Biochemist: This site is mostly loop, with exposed backbone and small nonpolar side chains beside charged ones. How does a helical minibinder make up for the water it displaces there?

The target is a DUF2218 domain-containing protein: MTTLSMHLPVTVDPDEFEEEVVTAVADRLRDEHGFERSPGSTGSDETEHRYQLTPDGAIVVVRRQDRLTVRLRELDVDARDLFTGVSSELEQRHDGLAVEID

The starting binder is: NSPGLPGETPEERRERERRERRWVIAREAYRRYKRLMREDGGYPASPSRVVNDLIYAAYDELVREGVPEEEIAERAGRRLFRILRARARAA

Backbone model:
Amino acid sequence: MTTLSMHLPVTVDPDEFEEEVVTAVADRLRDEHGFERSPGSTGSDETEHRYQLTPDGAIVVVRRQDRLTVRLRELDVDARDLFTGVSSELEQRHDGLAVEID
Amino acid sequence: NSPGLPGETPEERRERERRERRWVIAREAYRRYKRLMREDGGYPASPSRVVNDLIYAAYDELVREGVPEEEIAERAGRRLFRILRARARAA
């Protein structure tokens, strides 16, 4: 399973950044694959947040301190390609962001 | 301390925990720097990469000097503030 991992600079608010990341991923899923975020679907526990998609699938975010990881669940898309595009956008907006796709 | 990750060795866990603790302290140092800058009347924020690099340099220096961990955030924040104020006034 492909994972997008990021280490946040000290200048970045983790809550605001998480929403920015989810939005960037969701926008690409909408524009390139036709998936939409479901209103009001969020979080399973304190460190893992699930963002449900329509017609199927989810964006799952796990956050620990400075590390934020993203993975796609129940989707048949090229996650590496999608995450490559998202990371490029985020790096342009946040100097000092360290990104890794595994 | 954070729970171990799957397949993580004890050495890898200790390094991750060290990195996480360093980030927490560095983030607090950033908040203190912002407060000092605001109290001084404010001026344009420096680029995030510059701020981030200077905070970690100050952190590493203070650790090497043997400063107690609970004092590092305040001292790093003050060092960052002094450096960046001086740069802003020289420009």
């Amino acid at each position: 399973m492909t994972t997008l991992s990021m280490h946040l600079p000290v200048t970045v608010d983790p809550d605001e950044f998480e929403e920015e990341v989810v939005t960037a991923v969701a926008d690409r899923l909408r524009d390139e694959h036709g998936f939409e975020r479901s209103p009001g679907s969020t979080g399973s526990d304190e460190t893992e947040h699930r963002y449900q998609l329509t017609p199927d699938g989810a964006i799952v975010v796990v956050r620990r301190q400075d590390r934020l990881t993203v993975r796609l669940r129940e989707l048949d898309v090229d996650a590496r390609d999608l995450f490559t595009g998202v990371s490029s956008e985020l790096e342009q907006r946040h100097d000092g962001l360290a990104v890794e796709i595994d | 301390n954070s729970p171990g990750l799957p397949g993580e060795t004890p050495e890898e866990r200790r390094e991750r925990e060290r990195r996480e603790r360093r980030w927490v302290i560095a983030r607090e140092a950033y908040r203190r720097y912002k407060r000092l800058m605001r109290e001084d009347g404010g001026y344009p924020a420096s680029p995030s990469r510059v701020v981030n690099d200077l905070i970690y340099a100050a952190y590493d220096e203070l650790v090497r000097e043997g400063v107690p961990e609970e004092e590092i955030a305040e001292r790093a924040g003050r060092r960052l503030f002094r450096i960046l104020r001086a740069r802003a006034r020289a420009a």

Structural biologist: Every structure and effect we discuss is predicted, and none is measured. Each trial is compared with the working design, the best variant up to that point.

Biochemist: What does the binder change p.Asn52Phe do?

Structural biologist: Asn52, in helix 2, rests against target Pro9 and hydrogen-bonds to the backbone of target Val10. Predicted affinity decreases sharply. No reliable pose emerges, perhaps because phenylalanine adds bulk and cannot make that bond.

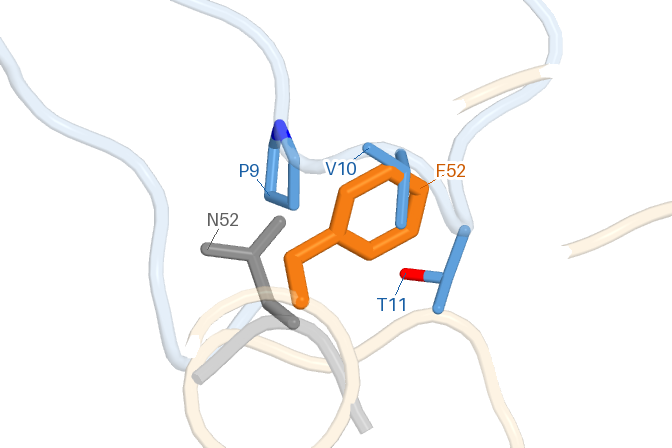
The change p.Asn52Phe is overlaid on the starting pose near target Pro9, Val10 and Thr11, with the old side chain gray, the new one orange and target residues blue. Each close-up shows one of several predicted models, with close polar atoms joined by dashes; the text goes by what most predictions agree on, which may be fewer bonds.

Biochemist: And p.Tyr30Asn?

Structural biologist: Tyr30, in helix 1, lies against target Val10 and Thr11. The variant is a much poorer predicted binder. Its placement is uncertain; asparagine is probably too short to cover the same surface.

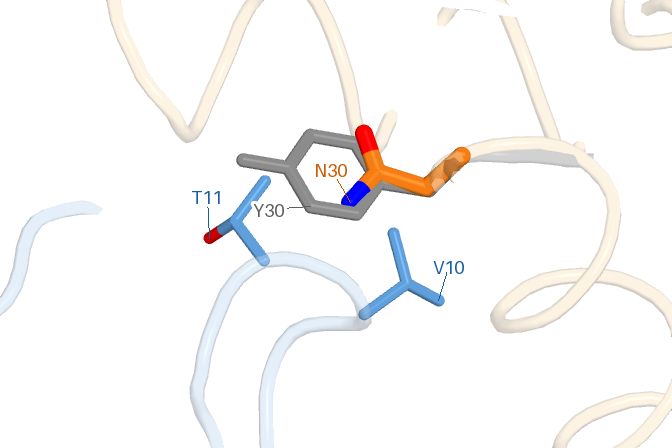
The change p.Tyr30Asn is shown with target Val10 and Thr11.

Biochemist: What about p.Ser48Phe?

Structural biologist: Ser48, in a binder loop, touches and hydrogen-bonds to target Thr11. Predicted binding is greatly reduced. There is no convincing pose, and the ring may simply be too large here.

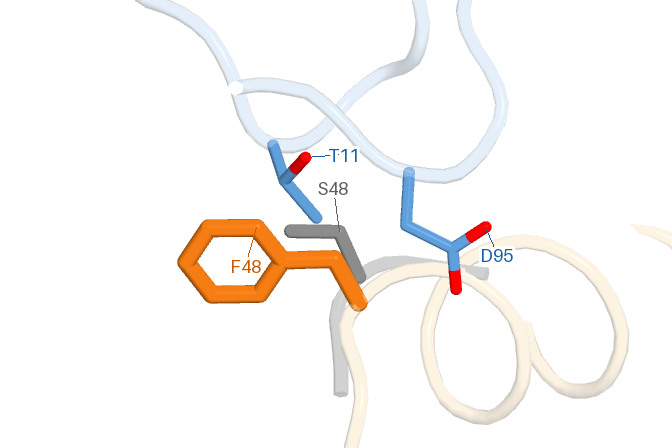
The change p.Ser48Phe is shown with target Thr11 and Asp95.

Biochemist: How does p.Arg27His fare?

Structural biologist: From helix 1, Arg27 hydrogen-bonds to the target backbone at Val10 and Val12. Predicted affinity increases, and this becomes the working design. His27 keeps only the Val10 bond, while binder Trp23 gains packing against target Leu8 and Val10. Binder Tyr30 loses Val10, Ser48 loses target Thr11, and binder Glu20 approaches the like-charged target Asp66. The shorter histidine may let Trp23 settle closer, outweighing those costs.

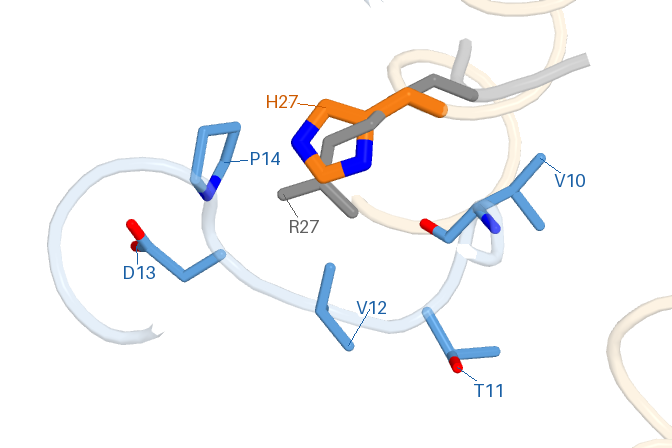
The change p.Arg27His is shown with target Val10 through Pro14.

Biochemist: And p.His27Ile at the same position?

Structural biologist: His27 holds that backbone bond to target Val10. With isoleucine, predicted binding is much reduced. No dependable pose remains, which suggests a need for the hydrogen bonding that both arginine and histidine offer.

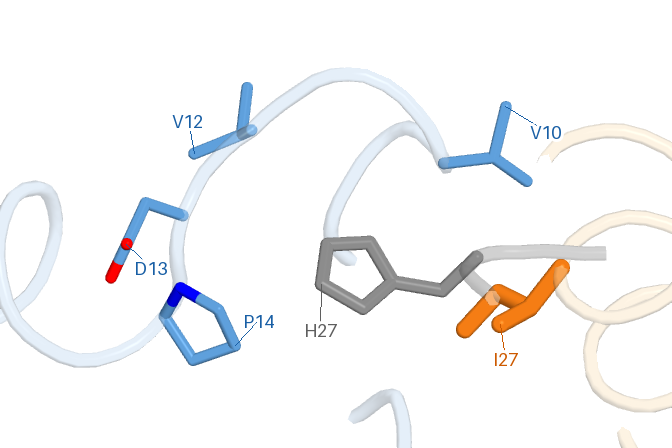
The change p.His27Ile is shown with target Val10, Val12, Asp13 and Pro14.

Biochemist: What happens with p.Glu20Gln?

Structural biologist: Glu20, in helix 1, leans on target Gln65, close to Asp66. Predicted affinity decreases steeply. Gln20 only grazes target Arg64, Gln65 and Asp66, and binder Arg16 is no longer near Arg64. Relieving like-charge pairs ought to help, so the weakened Gln65 contact is at best a partial explanation.

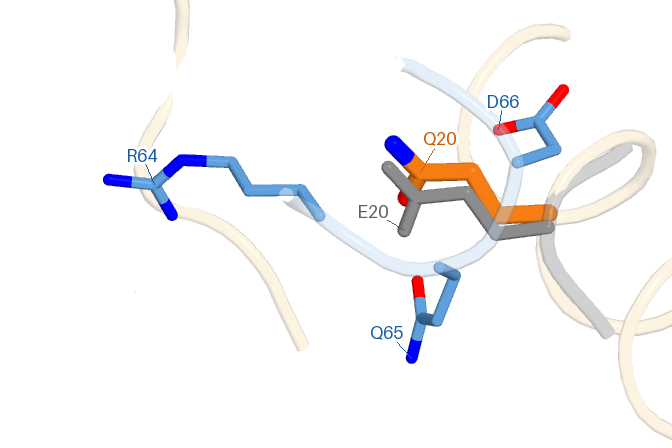
The change p.Glu20Gln is shown with target Arg64, Gln65 and Asp66.

Biochemist: What about p.Leu5Glu?

Structural biologist: Leu5, in the binder's N-terminal loop, has no lasting target contact. Predicted binding is improved, and the change joins His27 in the working design. Glu5 forms salt bridges with target Arg64 and Arg67, so its carboxylate probably tethers the loop to this positive patch.

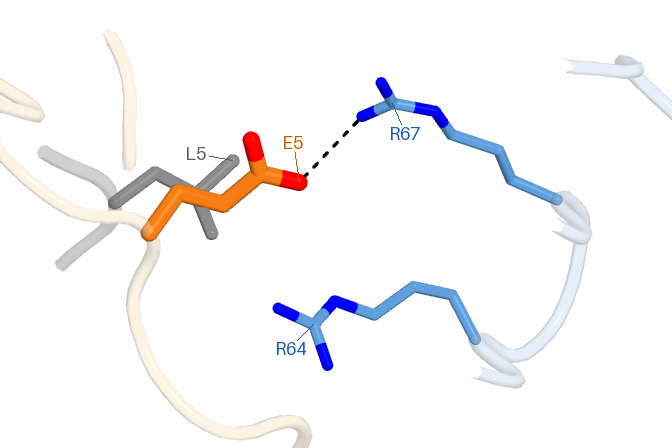
The change p.Leu5Glu is shown with target Arg64 and Arg67.

Biochemist: And p.Arg19Ala?

Structural biologist: In the working design, Arg19 of helix 1 forms a salt bridge with target Asp66. The alanine variant is a poorer predicted binder. Ala19 hardly reaches Asp66, and the missing charge pair is the likely cost.

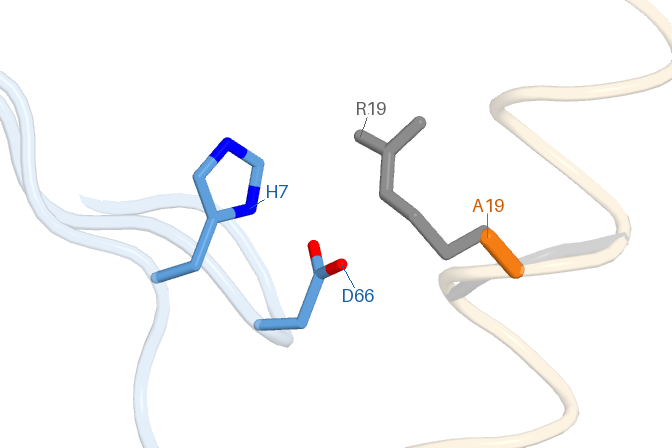
The change p.Arg19Ala is shown with target His7 and Asp66.

Biochemist: What does p.Glu20Gln do now that Glu5 is present?

Structural biologist: Glu20 still sits against target Gln65, near Asp66. Predicted binding is again greatly reduced. Gln20 just brushes both, and binder Asn52 loses its packing against target Pro9. Glutamate may help seat the binder, though the contacts do not show how.

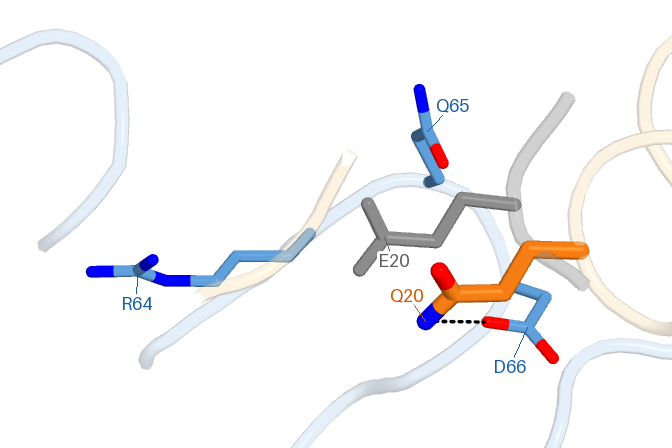
The change p.Glu20Gln is shown with target Arg64, Gln65 and Asp66.

Biochemist: How about p.Glu5Tyr?

Structural biologist: Glu5 pairs with target Arg64 and Arg67. Predicted affinity decreases. Tyr5 lies against Arg64 and hydrogen-bonds to Arg67, and the backbone of binder Pro3 gains a hydrogen bond to Arg64. These neutral contacts apparently fall short of the salt bridges.

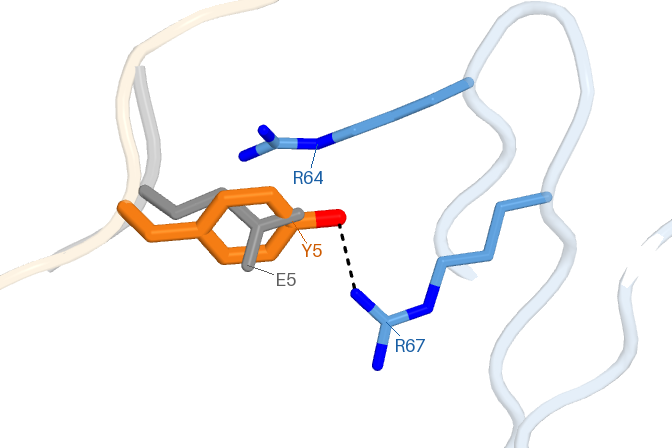
The change p.Glu5Tyr is shown with target Arg64 and Arg67.

Biochemist: And p.Glu15Ala?

Structural biologist: Glu15, in helix 1, makes no persistent target contact. Predicted binding is essentially unchanged, and the working design keeps glutamate. Ala15 has no partner either. The bond from binder Pro3 to target Arg64 appears again, so it seems to count for little alone.

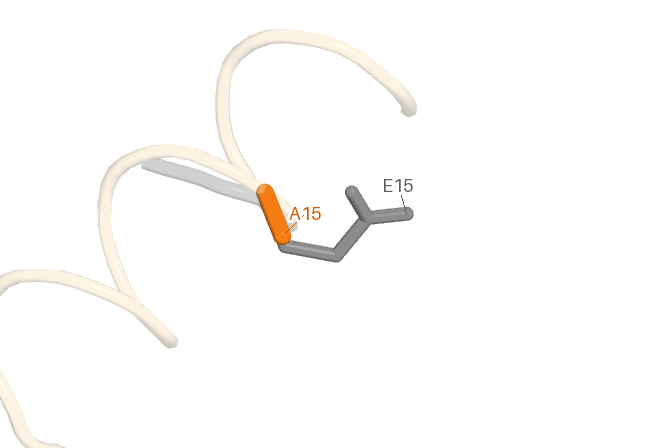
The change p.Glu15Ala is shown, with no target residue close enough to draw.

Biochemist: What does p.Ala26Met do?

Structural biologist: Ala26, in helix 1, touches target Val10. The result is a poorer predicted binder. Met26 still touches Val10 and the Pro3 bond appears, but binder Asn52 loses its packing against target Pro9 and Val10. Binder Arg49 also trades its backbone hydrogen bond to target Asp95 for simple contact. The longer side chain may push helix 2 out of position.

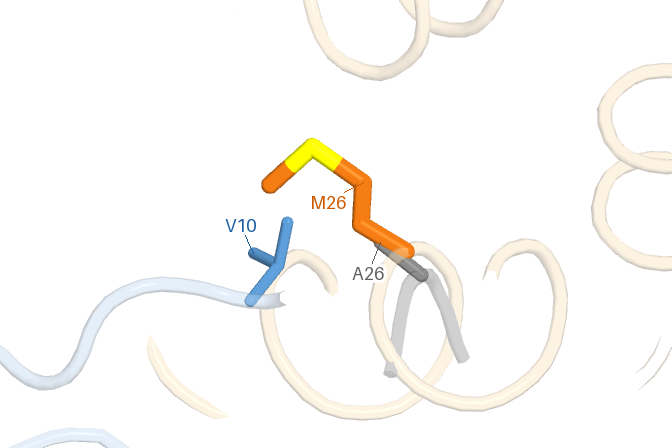
The change p.Ala26Met is shown with target Val10.

Biochemist: And p.Tyr43Glu?

Structural biologist: Tyr43 lies in a binder loop without a stable target partner. Predicted affinity stays about the same, and the change is not kept. The Pro3 bond appears, but Glu43 does not engage the target, presumably being too far away.

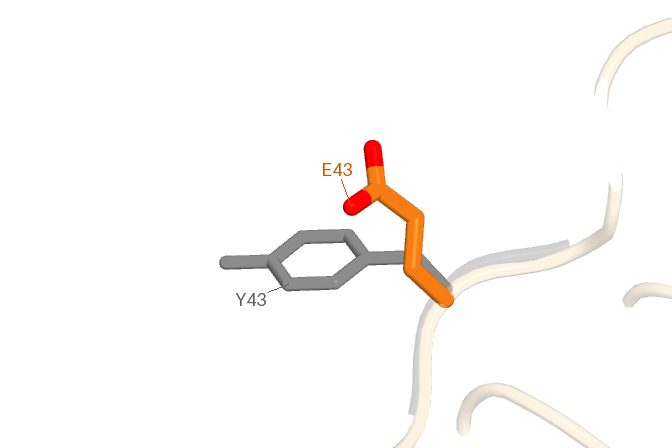
The change p.Tyr43Glu is shown, with no target residue close enough to draw.

Biochemist: What about p.Glu5Arg?

Structural biologist: Glu5 bridges target Arg64 and Arg67. Reversing its charge makes a far poorer predicted binder. Arg5 finds no lasting contact, probably because the two target arginines repel it.

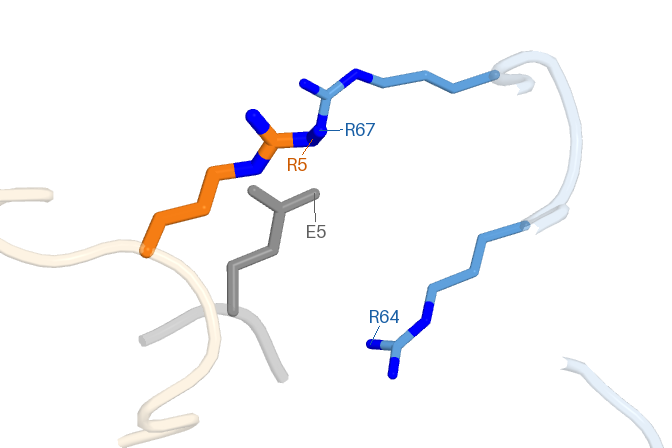
The change p.Glu5Arg is shown with target Arg64 and Arg67.

Biochemist: How does p.Trp23Ser fare?

Structural biologist: Trp23, in helix 1, hydrogen-bonds to the backbone of target Leu8 and contacts Leu8, Val10, Pro14, Gln65 and Asp66. Predicted affinity decreases greatly. Ser23 touches and hydrogen-bonds to Gln65 alone. Binder Glu5 loses target Arg67, and Ala26 loses Val10, although binder Pro3, Arg19 and His27 gain contacts. Serine seems unable to span two target loops as the indole ring does.

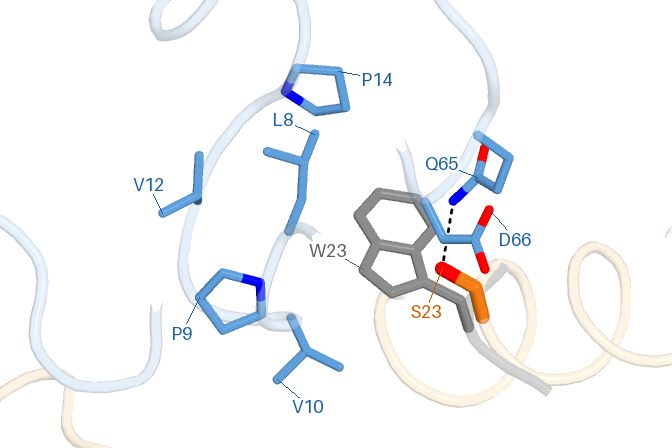
The change p.Trp23Ser is shown with target residues including Leu8, Val10, Pro14, Gln65 and Asp66.

Biochemist: And p.Glu20His?

Structural biologist: Glu20 meets target Gln65 beside Asp66. Predicted binding is severely reduced. The binder cannot be placed reliably. Since glutamine also fares badly, the carboxylate itself may matter, for reasons the contacts leave unclear.

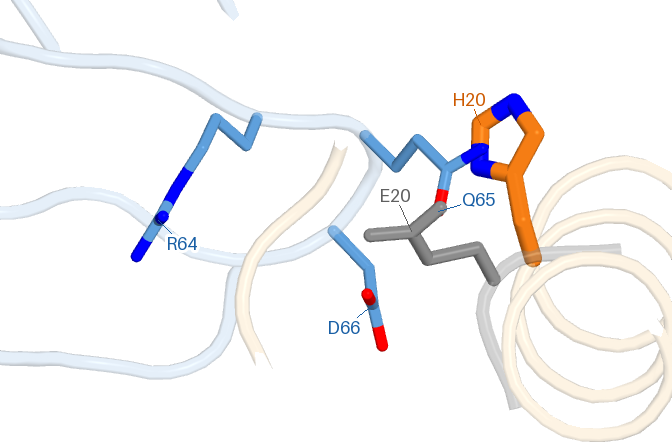
The change p.Glu20His is shown with target Arg64, Gln65 and Asp66.

Biochemist: What happens with p.Ile55Ala?

Structural biologist: Ile55, in helix 2, presses against target Val10. Predicted affinity increases, and the change enters the working design. Ala55 scarcely meets Val10, but binder Tyr30 regains contact with it, Trp23 adds a hydrogen bond to the backbone of target Pro9, and the Pro3 bond appears. Removing bulk may let the target loop settle against helix 1.

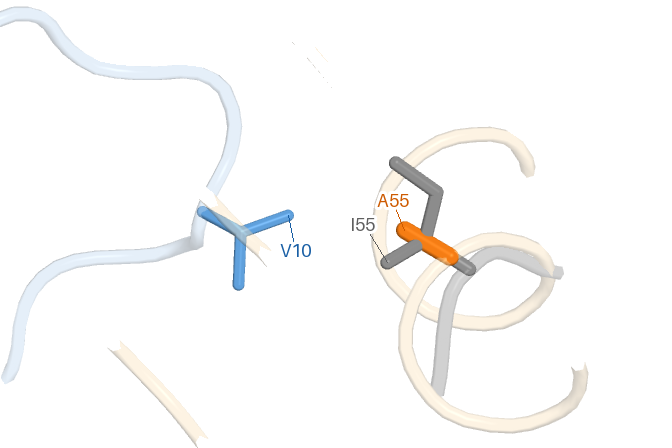
The change p.Ile55Ala is shown with target Val10.

Biochemist: Which design is best overall?

Structural biologist: The one carrying p.Leu5Glu + p.Arg27His + p.Ile55Ala is a far better predicted binder than the start, with a confidently modelled interface.

Its sequence is: NSPGEPGETPEERRERERRERRWVIAHEAYRRYKRLMREDGGYPASPSRVVNDLAYAAYDELVREGVPEEEIAERAGRRLFRILRARARAA

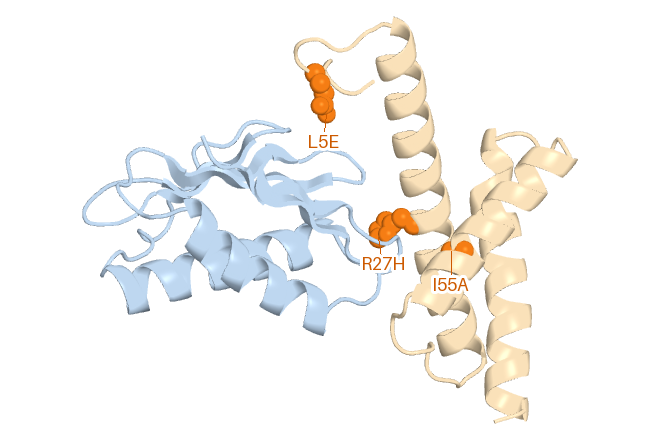
The whole final complex shows the target in pale blue and the binder in pale orange, with the side chains from p.Leu5Glu + p.Arg27His + p.Ile55Ala as orange spheres.

Biochemist: So what does this target want from a binder?

Structural biologist: The predictions favor aromatic cover and backbone hydrogen bonds along the target loop around Val10. On the binder, Trp23 spans two target loops, Tyr30 covers Val10 and Thr11, and His27 and Asn52 bond to the Val10 backbone. Nearby, small side chains are preferred: alanine at binder positions 26 and 55, and serine over phenylalanine at 48.

At the charged patch, they favor binder Glu5 facing target Arg64 and Arg67, and binder Arg19 facing target Asp66. Binder Glu20 is best kept against target Gln65, despite the like charge nearby. They argue against crowding Val10, shrinking the aromatics at 23 and 30, making 27 or 52 nonpolar, and placing a positive charge at binder position 5.